Client: The target is a nucleotide pyrophosphohydrolase from Gammaproteobacteria: MNLLEKVLFLEQEAADFGFQWETTAQIIEQIQSECMEISEHLQSKQSMNQSGLQEEIGDLLHAVFSLCVYCQFSPQDTLKKTLEKFERRLQAVKTVAKEKKLNNLQGQSFDELMLIWNLAKKRVG

The starting antibody Fv is: VH: QVQLVQSGAEVKKPGASVKVSCKASGYNITEFIMHWVRQAPGQGLEWMGRIGGKPQYVKYAPRLQDRVTMTRDTSTSTVYMELSSLRSEDTAVYYCARLAVVFEPYWGQGTTVTVSS VL: DVVMTQSPLSLPVTLGQPASISCKSSQSLQTSKGINYLNWFQQRPGQSPRRLIYWASRRASGVPDRFSGSGSGTDFTLKISRVEAEDVGVYYCMQTFSARDTFGQGTRLEIK

Backbone model:
């Protein structure tokens, strides 16, 4: 059983036991609380705890997949569709960069990267 | 846009029951918890209970749990709060509210219930 | 149930001066992840309550930055840096840590 299938299995097992979400709003609230915890960790003046940050990111990933399963979507199919879209757009980004006579996008400002990204999206959907 | 529109004012005698309605528009009531909060004249806010996305997910304040019932009708997008065995102390304005933390909160306009002999 | 205790219950303030309201809970409102499930509401005369602060310190959308929240665990504070005439009303803290929400008694803010 791969990890994405395990997410579906564990969410179903939890629901069958009675440990389940009542509303999508509760899941969205959980997702945003995990985002806030990550943001506060990253903004701290303290040395970053890599193990703690990784755990917080893992909790965010789990919360997003809980929403996915709650909405009756396959985590694997959902991720596959998103990655196929990203792959298509990434190829378009490389094409746009070549048209601008750039071998790569190292050193470009974030604003310029977003312009190229938006062009790629417009070309390939 | 989200709106919560409550039923009109009620005058009741002690021992009667009252059922207040809260009609929601602009969103799907199964996606959010609905709360009921009351406020006696000159007093603070009192949480009465809440009903979740499914009708079996209810929670009531302990002082009221023997007298309060919260239900909903998804076909009319309406949530109900019924309070039985009314006492003069139940005289209050009754509010329904959507209070999900990271979402915009909405309150009904309030329903005045007066319990008098 | 979690008991929420506010102080003061009555708060007369001169326009333009700061105001501070305390809220204490009978048990910690903090999750293991550090989130404090404490809200602040404002109820202006004749109006429904409005959320000012959630998670102890986050301002709700459209709330002026003169409002701020702080605290953790069992002790929380709402501050208004400069009180304006529109700030008159009753302020409530509310916990959502337990399945049964509870409000503080309210603090009536008045311009003296």
């Amino acid at each position: 059983m791969n990890l994405l299938e395990k997410v579906l299995f564990l969410e179903q097992e939890a629901a069958d036991f009675g440990f389940q979400w009542e509303t999508t709003a509760q899941i969205i609230e959980q997702i945003q609380s995990e985002c806030m915890e990550i943001s506060e960790h990253l903004q701290s003046k303290q040395s970053m705890n890599q193990s703690g940050l990784q755990e917080e990111i893992g909790d965010l990933l789990h919360a997003v997949f809980s929403l996915c399963v709650y909405c009756q979507f396959s985590p694997q199919d959902t991720l596959k569709k998103t990655l196929e879209k990203f792959e298509r757009r990434l190829q378009a980004v490389k094409t746009v960069a070549k048209e601008k006579k750039l071998n790569n996008l190292q050193g470009q400002s974030f604003d310029e990267l977003m312009l190229i990204w938006n062009l790629a999206k417009k070309r390939v959907g | 846009q989200v709106q919560l529109v409550q039923s009109g004012a009620e005058v009741k005698k002690p021992g009667a029951s009252v059922k207040v309605s809260c009609k929601a528009s602009g969103y799907n009531i199964t996606e959010f918890i609905m709360h009921w909060v009351r406020q006696a004249p000159g007093q603070g806010l009192e949480w009465m209970g809440r009903i979740g996305g499914k009708p079996q997910y209810v929670k009531y304040a302990p002082r009221l749990q023997d007298r309060v019932t919260m239900t909903r009708d998804t076909s009319t997008s309406t949530v109900y709060m019924e309070l039985s065995s009314l006492r003069s102390e139940d005289t209050a304005v009754y509010y329904c509210a959507r209070l999900a933390v990271v979402f915009e909160p909405y309150w009904g306009q309030g329903t005045t219930v007066t319990v008098s002999s | 149930d979690v008991v929420m205790t506010q102080s003061p219950l009555s708060l007369p303030v001169t326009l333009g001066q700061p105001a501070s309201i305390s809220c204490k809970s009978s048990q910690s409102l903090q999750t293991s992840k550090g989130i404090n499930y404490l809200n602040w509401f404002q109820q202006r005369p004749g109006q429904s309550p409005r959320r000012l602060i959630y998670w102890a310190s986050r301002r709700a959308s459209g709330v002026p930055d003169r409002f701020s929240g702080s605290g953790s665990g069992t002790d929380f504070t709402l501050k208004i840096s400069r009180v304006e005439a529109e700030d008159v009303g009753v302020y409530y803290c509310m916990q959502t840590f337990s399945a049964r929400d509870t409000f503080g008694q309210g603090t009536r803010l008045e311009i003296k």

Consultant: All structures and outcomes here are computed rather than measured, so real binding may differ.

Client: Numbering each chain sequentially, with H: for heavy, L: for light and no prefix for the target, what do H:T30K, H:F103I and L:R58K do together?

Consultant: They are expected to hurt, so the starting design remains the current lead. They sit in CDR-H1, CDR-H3 and CDR-L2, respectively. Neither design is placed reliably on the target, so contacts cannot explain the difference.

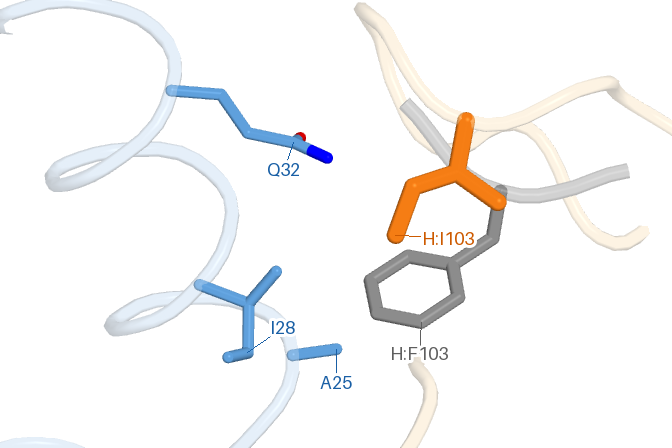
H:F103I is shown with the old side chain in gray, the new one in orange and target residues A25, I28 and Q32 in blue. Throughout, dashed lines are the polar contacts of just the one model drawn; the text follows the consensus of the predictions, so the two can differ.

Client: What about H:I33M with L:Y37K?

Consultant: Predicted affinity is higher, and this variant becomes the current lead. The antibody now adopts a defined position, with H:M33 in CDR-H1 resting against E22 and Q26, and L:K37 in CDR-L1 forming a salt bridge to E29 on a target helix. Lysine offers that carboxylate a positive charge that tyrosine lacks, while flexible methionine may fit better than branched isoleucine. Either or both could be responsible.

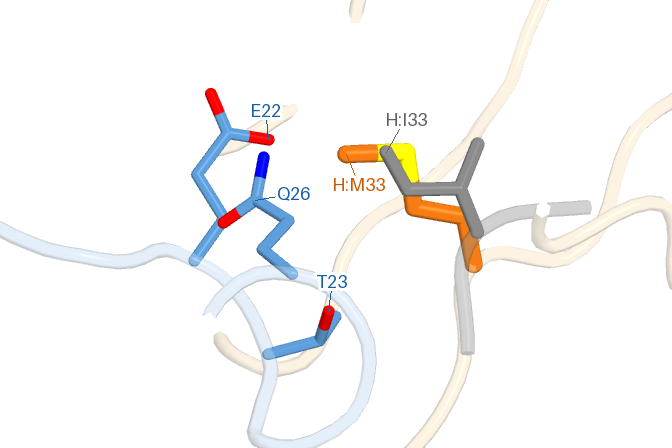
H:I33M is shown with target residues E22, T23 and Q26.

Client: How does H:E31M compare with that?

Consultant: It is predicted to be neutral and is not kept. In CDR-H1, H:E31 touches T24 and hydrogen-bonds to it, while its backbone bonds to that of A25. Methionine gives up the side-chain bond but still touches T24, and its backbone bonds to both residues. This reliance on the main chain may explain the tolerance.

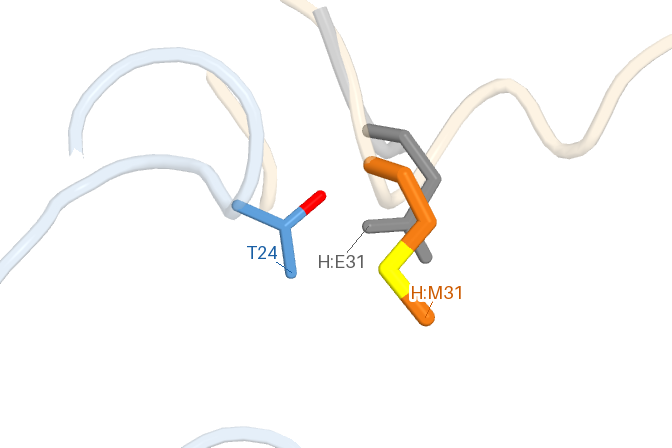
H:E31M is shown beside target residue T24.

Client: And H:Y57F, L:I35R and L:A60D together?

Consultant: Predicted affinity is about the same, so the current lead stands. In CDR-H2, H:F57 still lies against Q20 and E22 but lacks the hydroxyl that bonds to Q20. In CDR-L1, L:I35 touches S33 and M36, whereas arginine keeps M36 and forms salt bridges to E37 and E40. Meanwhile, E29 loses its salt bridge to L:K37 and its hydrogen bond to L:W55, so gains and losses may cancel. Neither L:A60 nor L:D60 makes a lasting target contact.

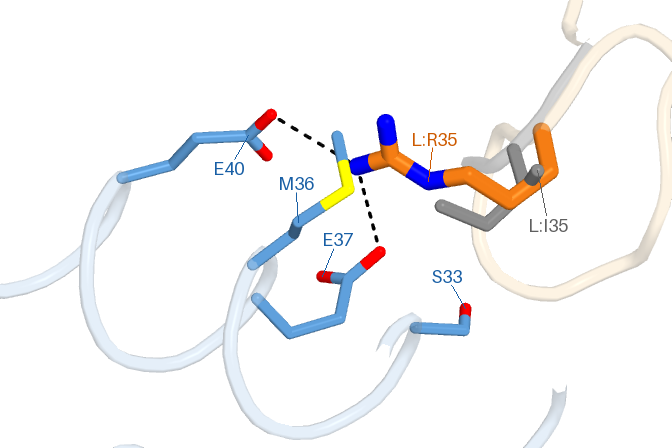
L:I35R is shown with target residues S33, M36, E37 and E40.

Client: What happens with H:E31D and H:K54V?

Consultant: The pair is expected to make little difference and is not carried forward. The shorter H:D31 keeps the hydrogen bonds to T24 and A25 but loses the packing against T24. In CDR-H2, H:K54 only grazes Q20 and E22, while the backbone of H:V54 bonds to Y70 and to the E22 backbone. Those added bonds bring no evident net benefit in this combination.

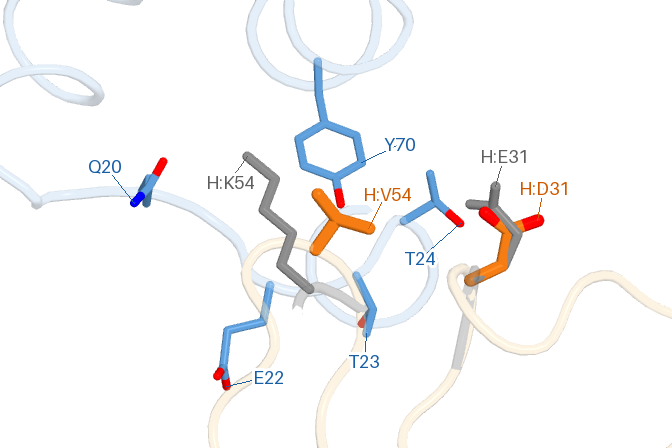
H:E31D and H:K54V are shown with target residues Q20, E22, T23, T24 and Y70.

Client: What does H:M33H do?

Consultant: This substitution is expected to enhance affinity, and it joins the current lead. Histidine preserves methionine's contacts with E22 and Q26, reaches T23 as well, and hydrogen-bonds to E22. A compact ring that can donate a hydrogen bond plausibly suits this polar junction of loop and helix better than a thioether does.

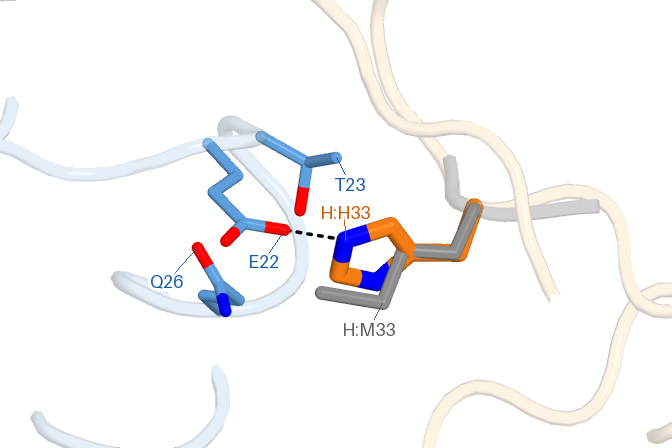
H:M33H is shown with target residues E22, T23 and Q26.

Client: How about H:G53L with L:K37L?

Consultant: Predicted affinity is far lower, and both are set aside. In the current lead, H:G53 in CDR-H2 bonds backbone to backbone with E22, and L:K37 pairs with E29. The variant has no dependable placement. Leucine may crowd the heavy-chain loop, and it removes the light-chain charge facing E29, but these effects cannot be separated.

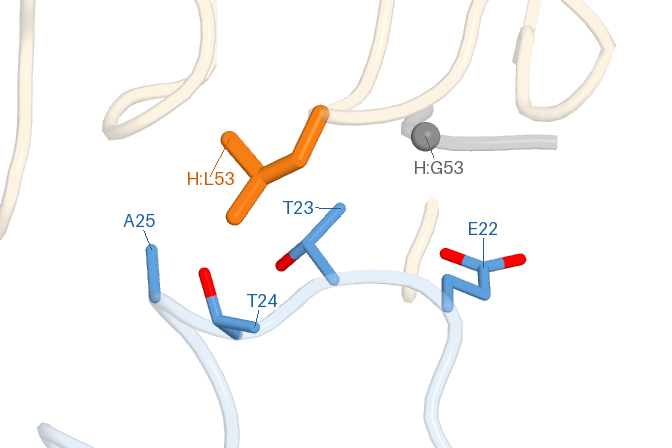
H:G53L is shown with target residues E22, T23, T24 and A25.

Client: And H:F32Y with H:Y57N?

Consultant: That variant is predicted to be deleterious, so the current lead stays. In CDR-H1, H:F32 and H:Y32 both rest against A25. H:N57 keeps contact with E22 but loses tyrosine's packing and hydrogen bond with Q20. Losing that aromatic ring seems the likelier cause, although the added hydroxyl on H:Y32 could also matter.

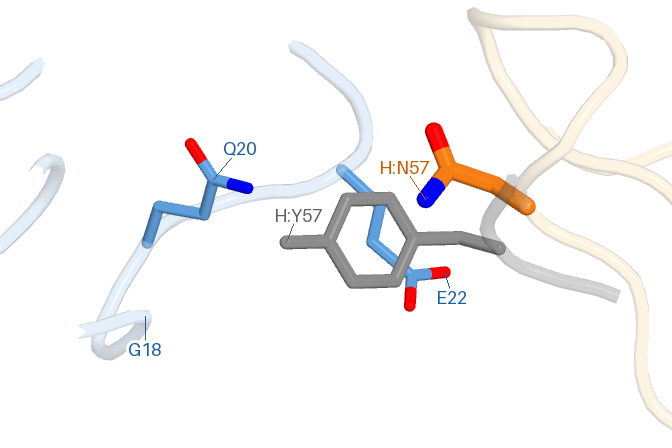
H:Y57N is shown with target residues G18, Q20 and E22.

Client: What comes of H:K54R?

Consultant: It is expected to help and is carried forward. Where lysine only brushes E22, H:R54 lies against Y70 and uses its backbone to bond with Y70 and the E22 backbone. H:G53 gives up its own bond to E22, and H:E31 regains one to T24. Valine makes the same backbone bonds in a variant predicted to be neutral, so the advantage may come from arginine's long, flat-ended side chain meeting Y70.

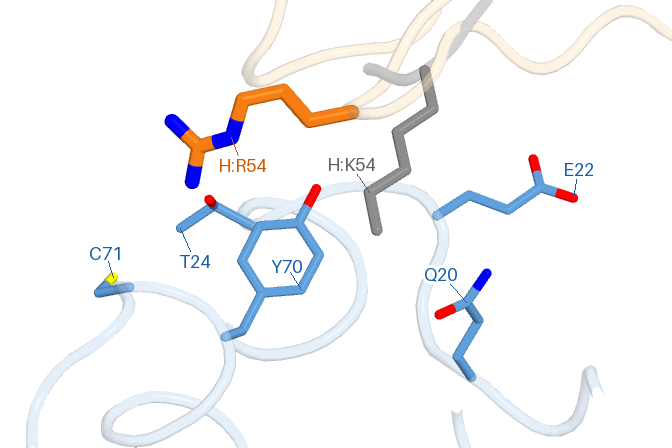
H:K54R is shown with target residues Q20, E22, T24, Y70 and C71.

Client: What if H:F32L, H:G53T and H:R54Y are combined?

Consultant: They are expected to reduce affinity sharply, and none is kept. They alter the ring against A25, the glycine skirting E22, T23 and Y70, and the arginine engaging E22 and Y70. The variant's position is too uncertain to assign new contacts. Crowding in CDR-H2 is plausible, but no single substitution can be blamed.

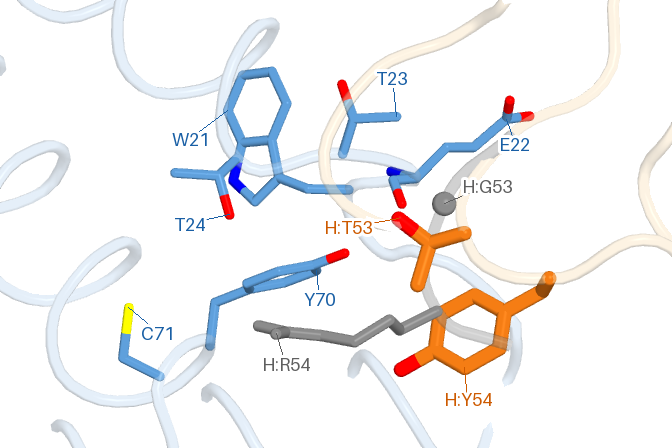
H:R54Y and H:G53T are overlaid on the earlier design's pose, with target residues W21, E22, T23, T24, Y70 and C71.

Client: How does H:F103M fare?

Consultant: It is predicted to be strongly deleterious, so phenylalanine stays. H:F103 in CDR-H3 covers A25 and I28, a nonpolar patch on the target helix, whereas methionine reaches only I28. A flexible chain apparently cannot replace the broad, rigid ring.

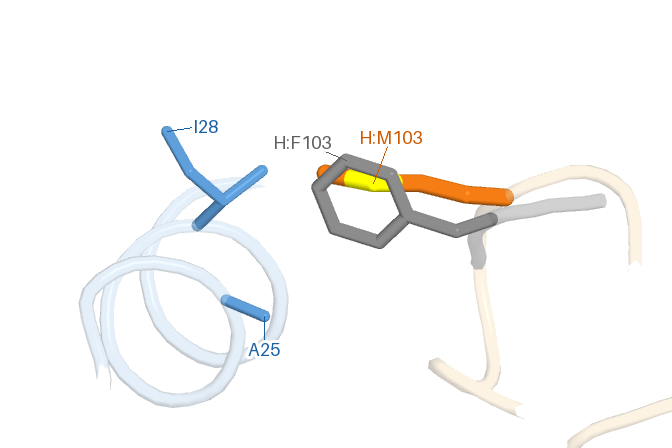
H:F103M is shown with target residues A25 and I28.

Client: And H:F103V?

Consultant: Predicted affinity is lower, though the drop is smaller than with methionine, and the current lead is unchanged. H:V103 makes no persistent target contact, and H:E31 loses its packing against T24. However, neighboring H:V102 takes over contact with A25 and I28, which may cushion the loss of the ring.

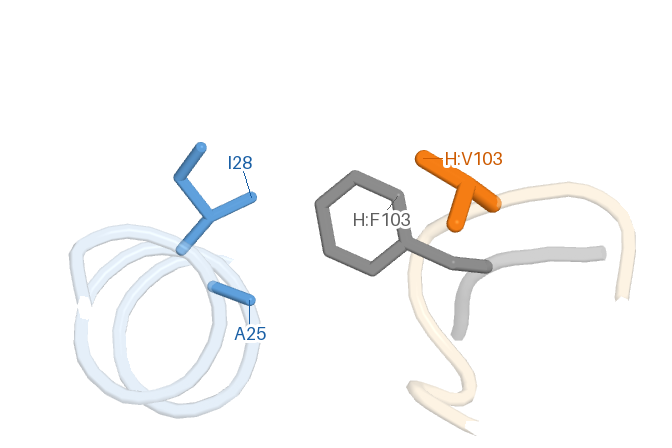
H:F103V is shown with target residues A25 and I28.

Client: What about H:G52P with H:V101A?

Consultant: The pair is expected to hurt considerably and is dropped. H:G52 just skims T23, and proline only skims E22 and T23. In CDR-H3, H:V101A trades packing against E29 for a backbone hydrogen bond to it. Elsewhere, H:R54 gains a bond to Q20 and L:K33 touches E34, but H:R54 loses its backbone bonds to E22 and Y70, and H:E31 its bond to T24. Proline may distort CDR-H2, and the smaller alanine may add to the cost.

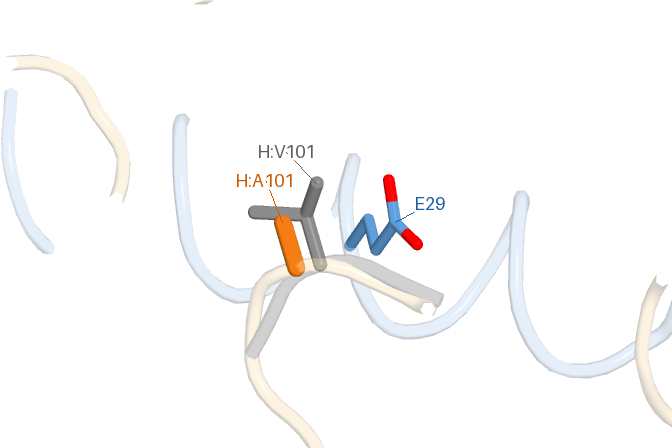
H:V101A is shown beside target residue E29.

Client: What do H:H33L and L:I35Y do together?

Consultant: They are expected to reduce affinity, so neither is adopted. H:L33 touches only T23, giving up histidine's hydrogen bond to E22 and its packing with E22 and Q26. L:Y35 meets S33 and M36 as isoleucine does. H:P55 gains contact with Q20, but the L:K37 salt bridge to E29 and the H:E31 packing against T24 disappear. This fits a preference for H:H33, without isolating it.

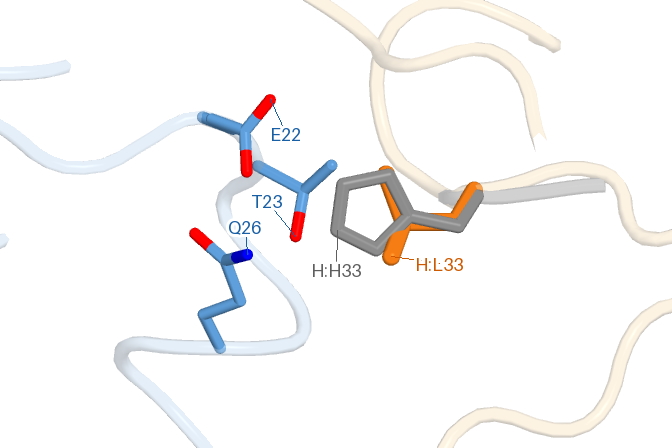
H:H33L is shown with target residues E22, T23 and Q26.

Client: What is the prediction for H:F103L?

Consultant: Predicted affinity is much lower, and H:F103 remains. With leucine replacing the ring that covers A25 and I28, the antibody no longer settles into a reliable position. Taken with methionine and valine, this suggests that hydrophobicity alone is insufficient and that the ring's shape matters. The contacts do not show why leucine fares worse than valine.

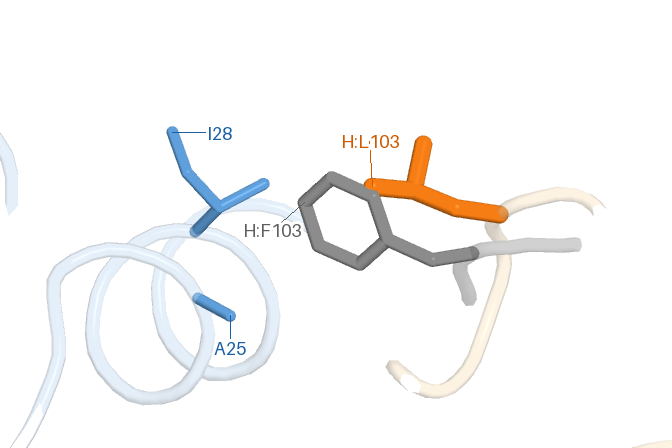
H:F103L is shown with target residues A25 and I28.

Client: And H:G53Y?

Consultant: It is predicted to be deleterious, so glycine is retained. H:G53 lightly touches E22, T23 and Y70. Tyrosine finds no stable contact, and adjacent H:R54 loses its backbone bonds to E22 and Y70. Glycine's small size or conformational freedom probably helps position its neighbor.

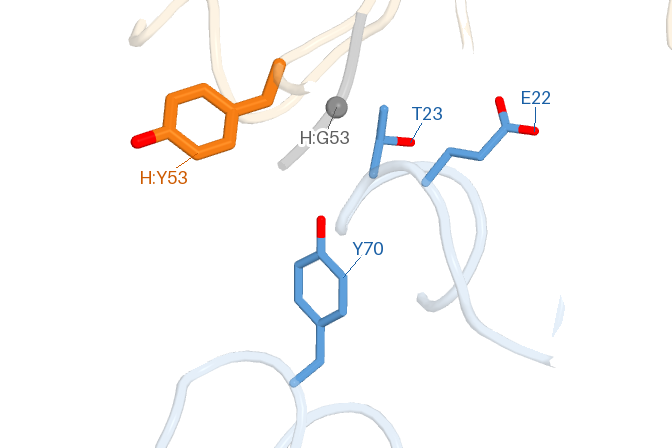
H:G53Y is shown with target residues E22, T23 and Y70.

Client: How about H:E31D, H:Y57F and L:I35P?

Consultant: The combination is predicted to be beneficial and becomes the current lead. H:D31 preserves glutamate's contacts with T24 and A25. H:F57 keeps E22 and exchanges a hydrogen bond to Q20 for packing against it. L:P35 touches S33 and M36 like isoleucine, and H:R54 gains a hydrogen bond to T24. The shorter aspartate may leave room for that arginine, and proline may stiffen CDR-L1. Both heavy-chain substitutions also occur in variants predicted to be neutral, and none of the three is tested alone, so the credit stays shared.

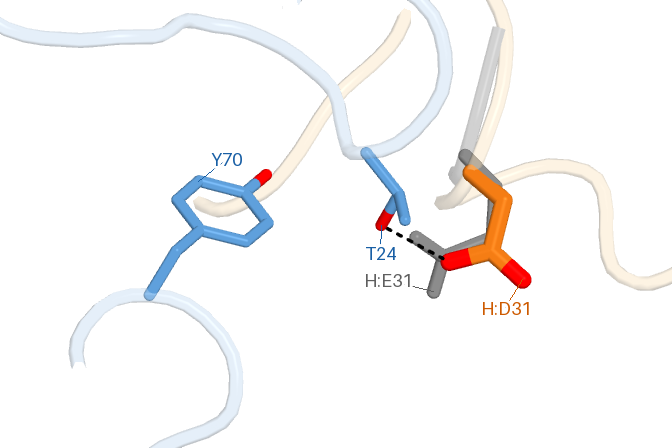
H:E31D is shown with target residues T24 and Y70.

Client: Which design ranks best overall?

Consultant: This current lead does, with far higher predicted affinity than the start. It carries H:E31D, H:I33H, H:K54R, H:Y57F, L:I35P and L:Y37K.

Its sequence is: VH: QVQLVQSGAEVKKPGASVKVSCKASGYNITDFHMHWVRQAPGQGLEWMGRIGGRPQFVKYAPRLQDRVTMTRDTSTSTVYMELSSLRSEDTAVYYCARLAVVFEPYWGQGTTVTVSS VL: DVVMTQSPLSLPVTLGQPASISCKSSQSLQTSKGPNKLNWFQQRPGQSPRRLIYWASRRASGVPDRFSGSGSGTDFTLKISRVEAEDVGVYYCMQTFSARDTFGQGTRLEIK

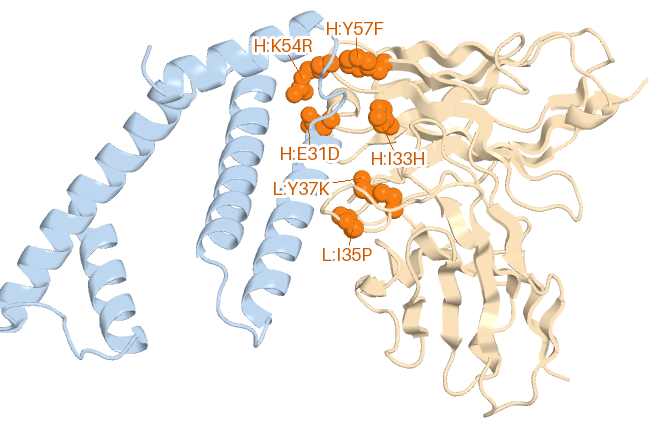
The whole final complex is shown with the target in pale blue, the binder in pale orange and the side chains that differ from the start as orange spheres.

Client: So what does this target want from a binder?

Consultant: Around the target loop from Q20 to T23, the predictions favor polar partners for E22: a hydrogen-bonding ring at H:H33 and a salt bridge from H:R50. They also favor H:R54 against Y70 and an aromatic ring, such as H:F57, beside Q20. H:D31 bonds to T24 and A25, but its position appears more tolerant.

Along the helix, they favor H:F103 over A25 and I28, with H:F32 also against A25. E29 is met by the positive charge of L:K37, a hydrogen bond from L:W55 and nonpolar packing from H:V101 and H:V102. Farther along, L:P35, L:W55 and L:R58 meet M36, while L:K33 pairs with E55. Single substitutions most directly support H:H33, H:G53, H:R54 and H:F103; the rest is inferred from combinations or modelled contacts.

The predictions argue against replacing H:F103 with a nonaromatic side chain or adding bulk at H:G53. Less certainly, they disfavor proline in place of H:G52, shrinking H:V101, and removing the ring of H:F57 or the charge of L:K37.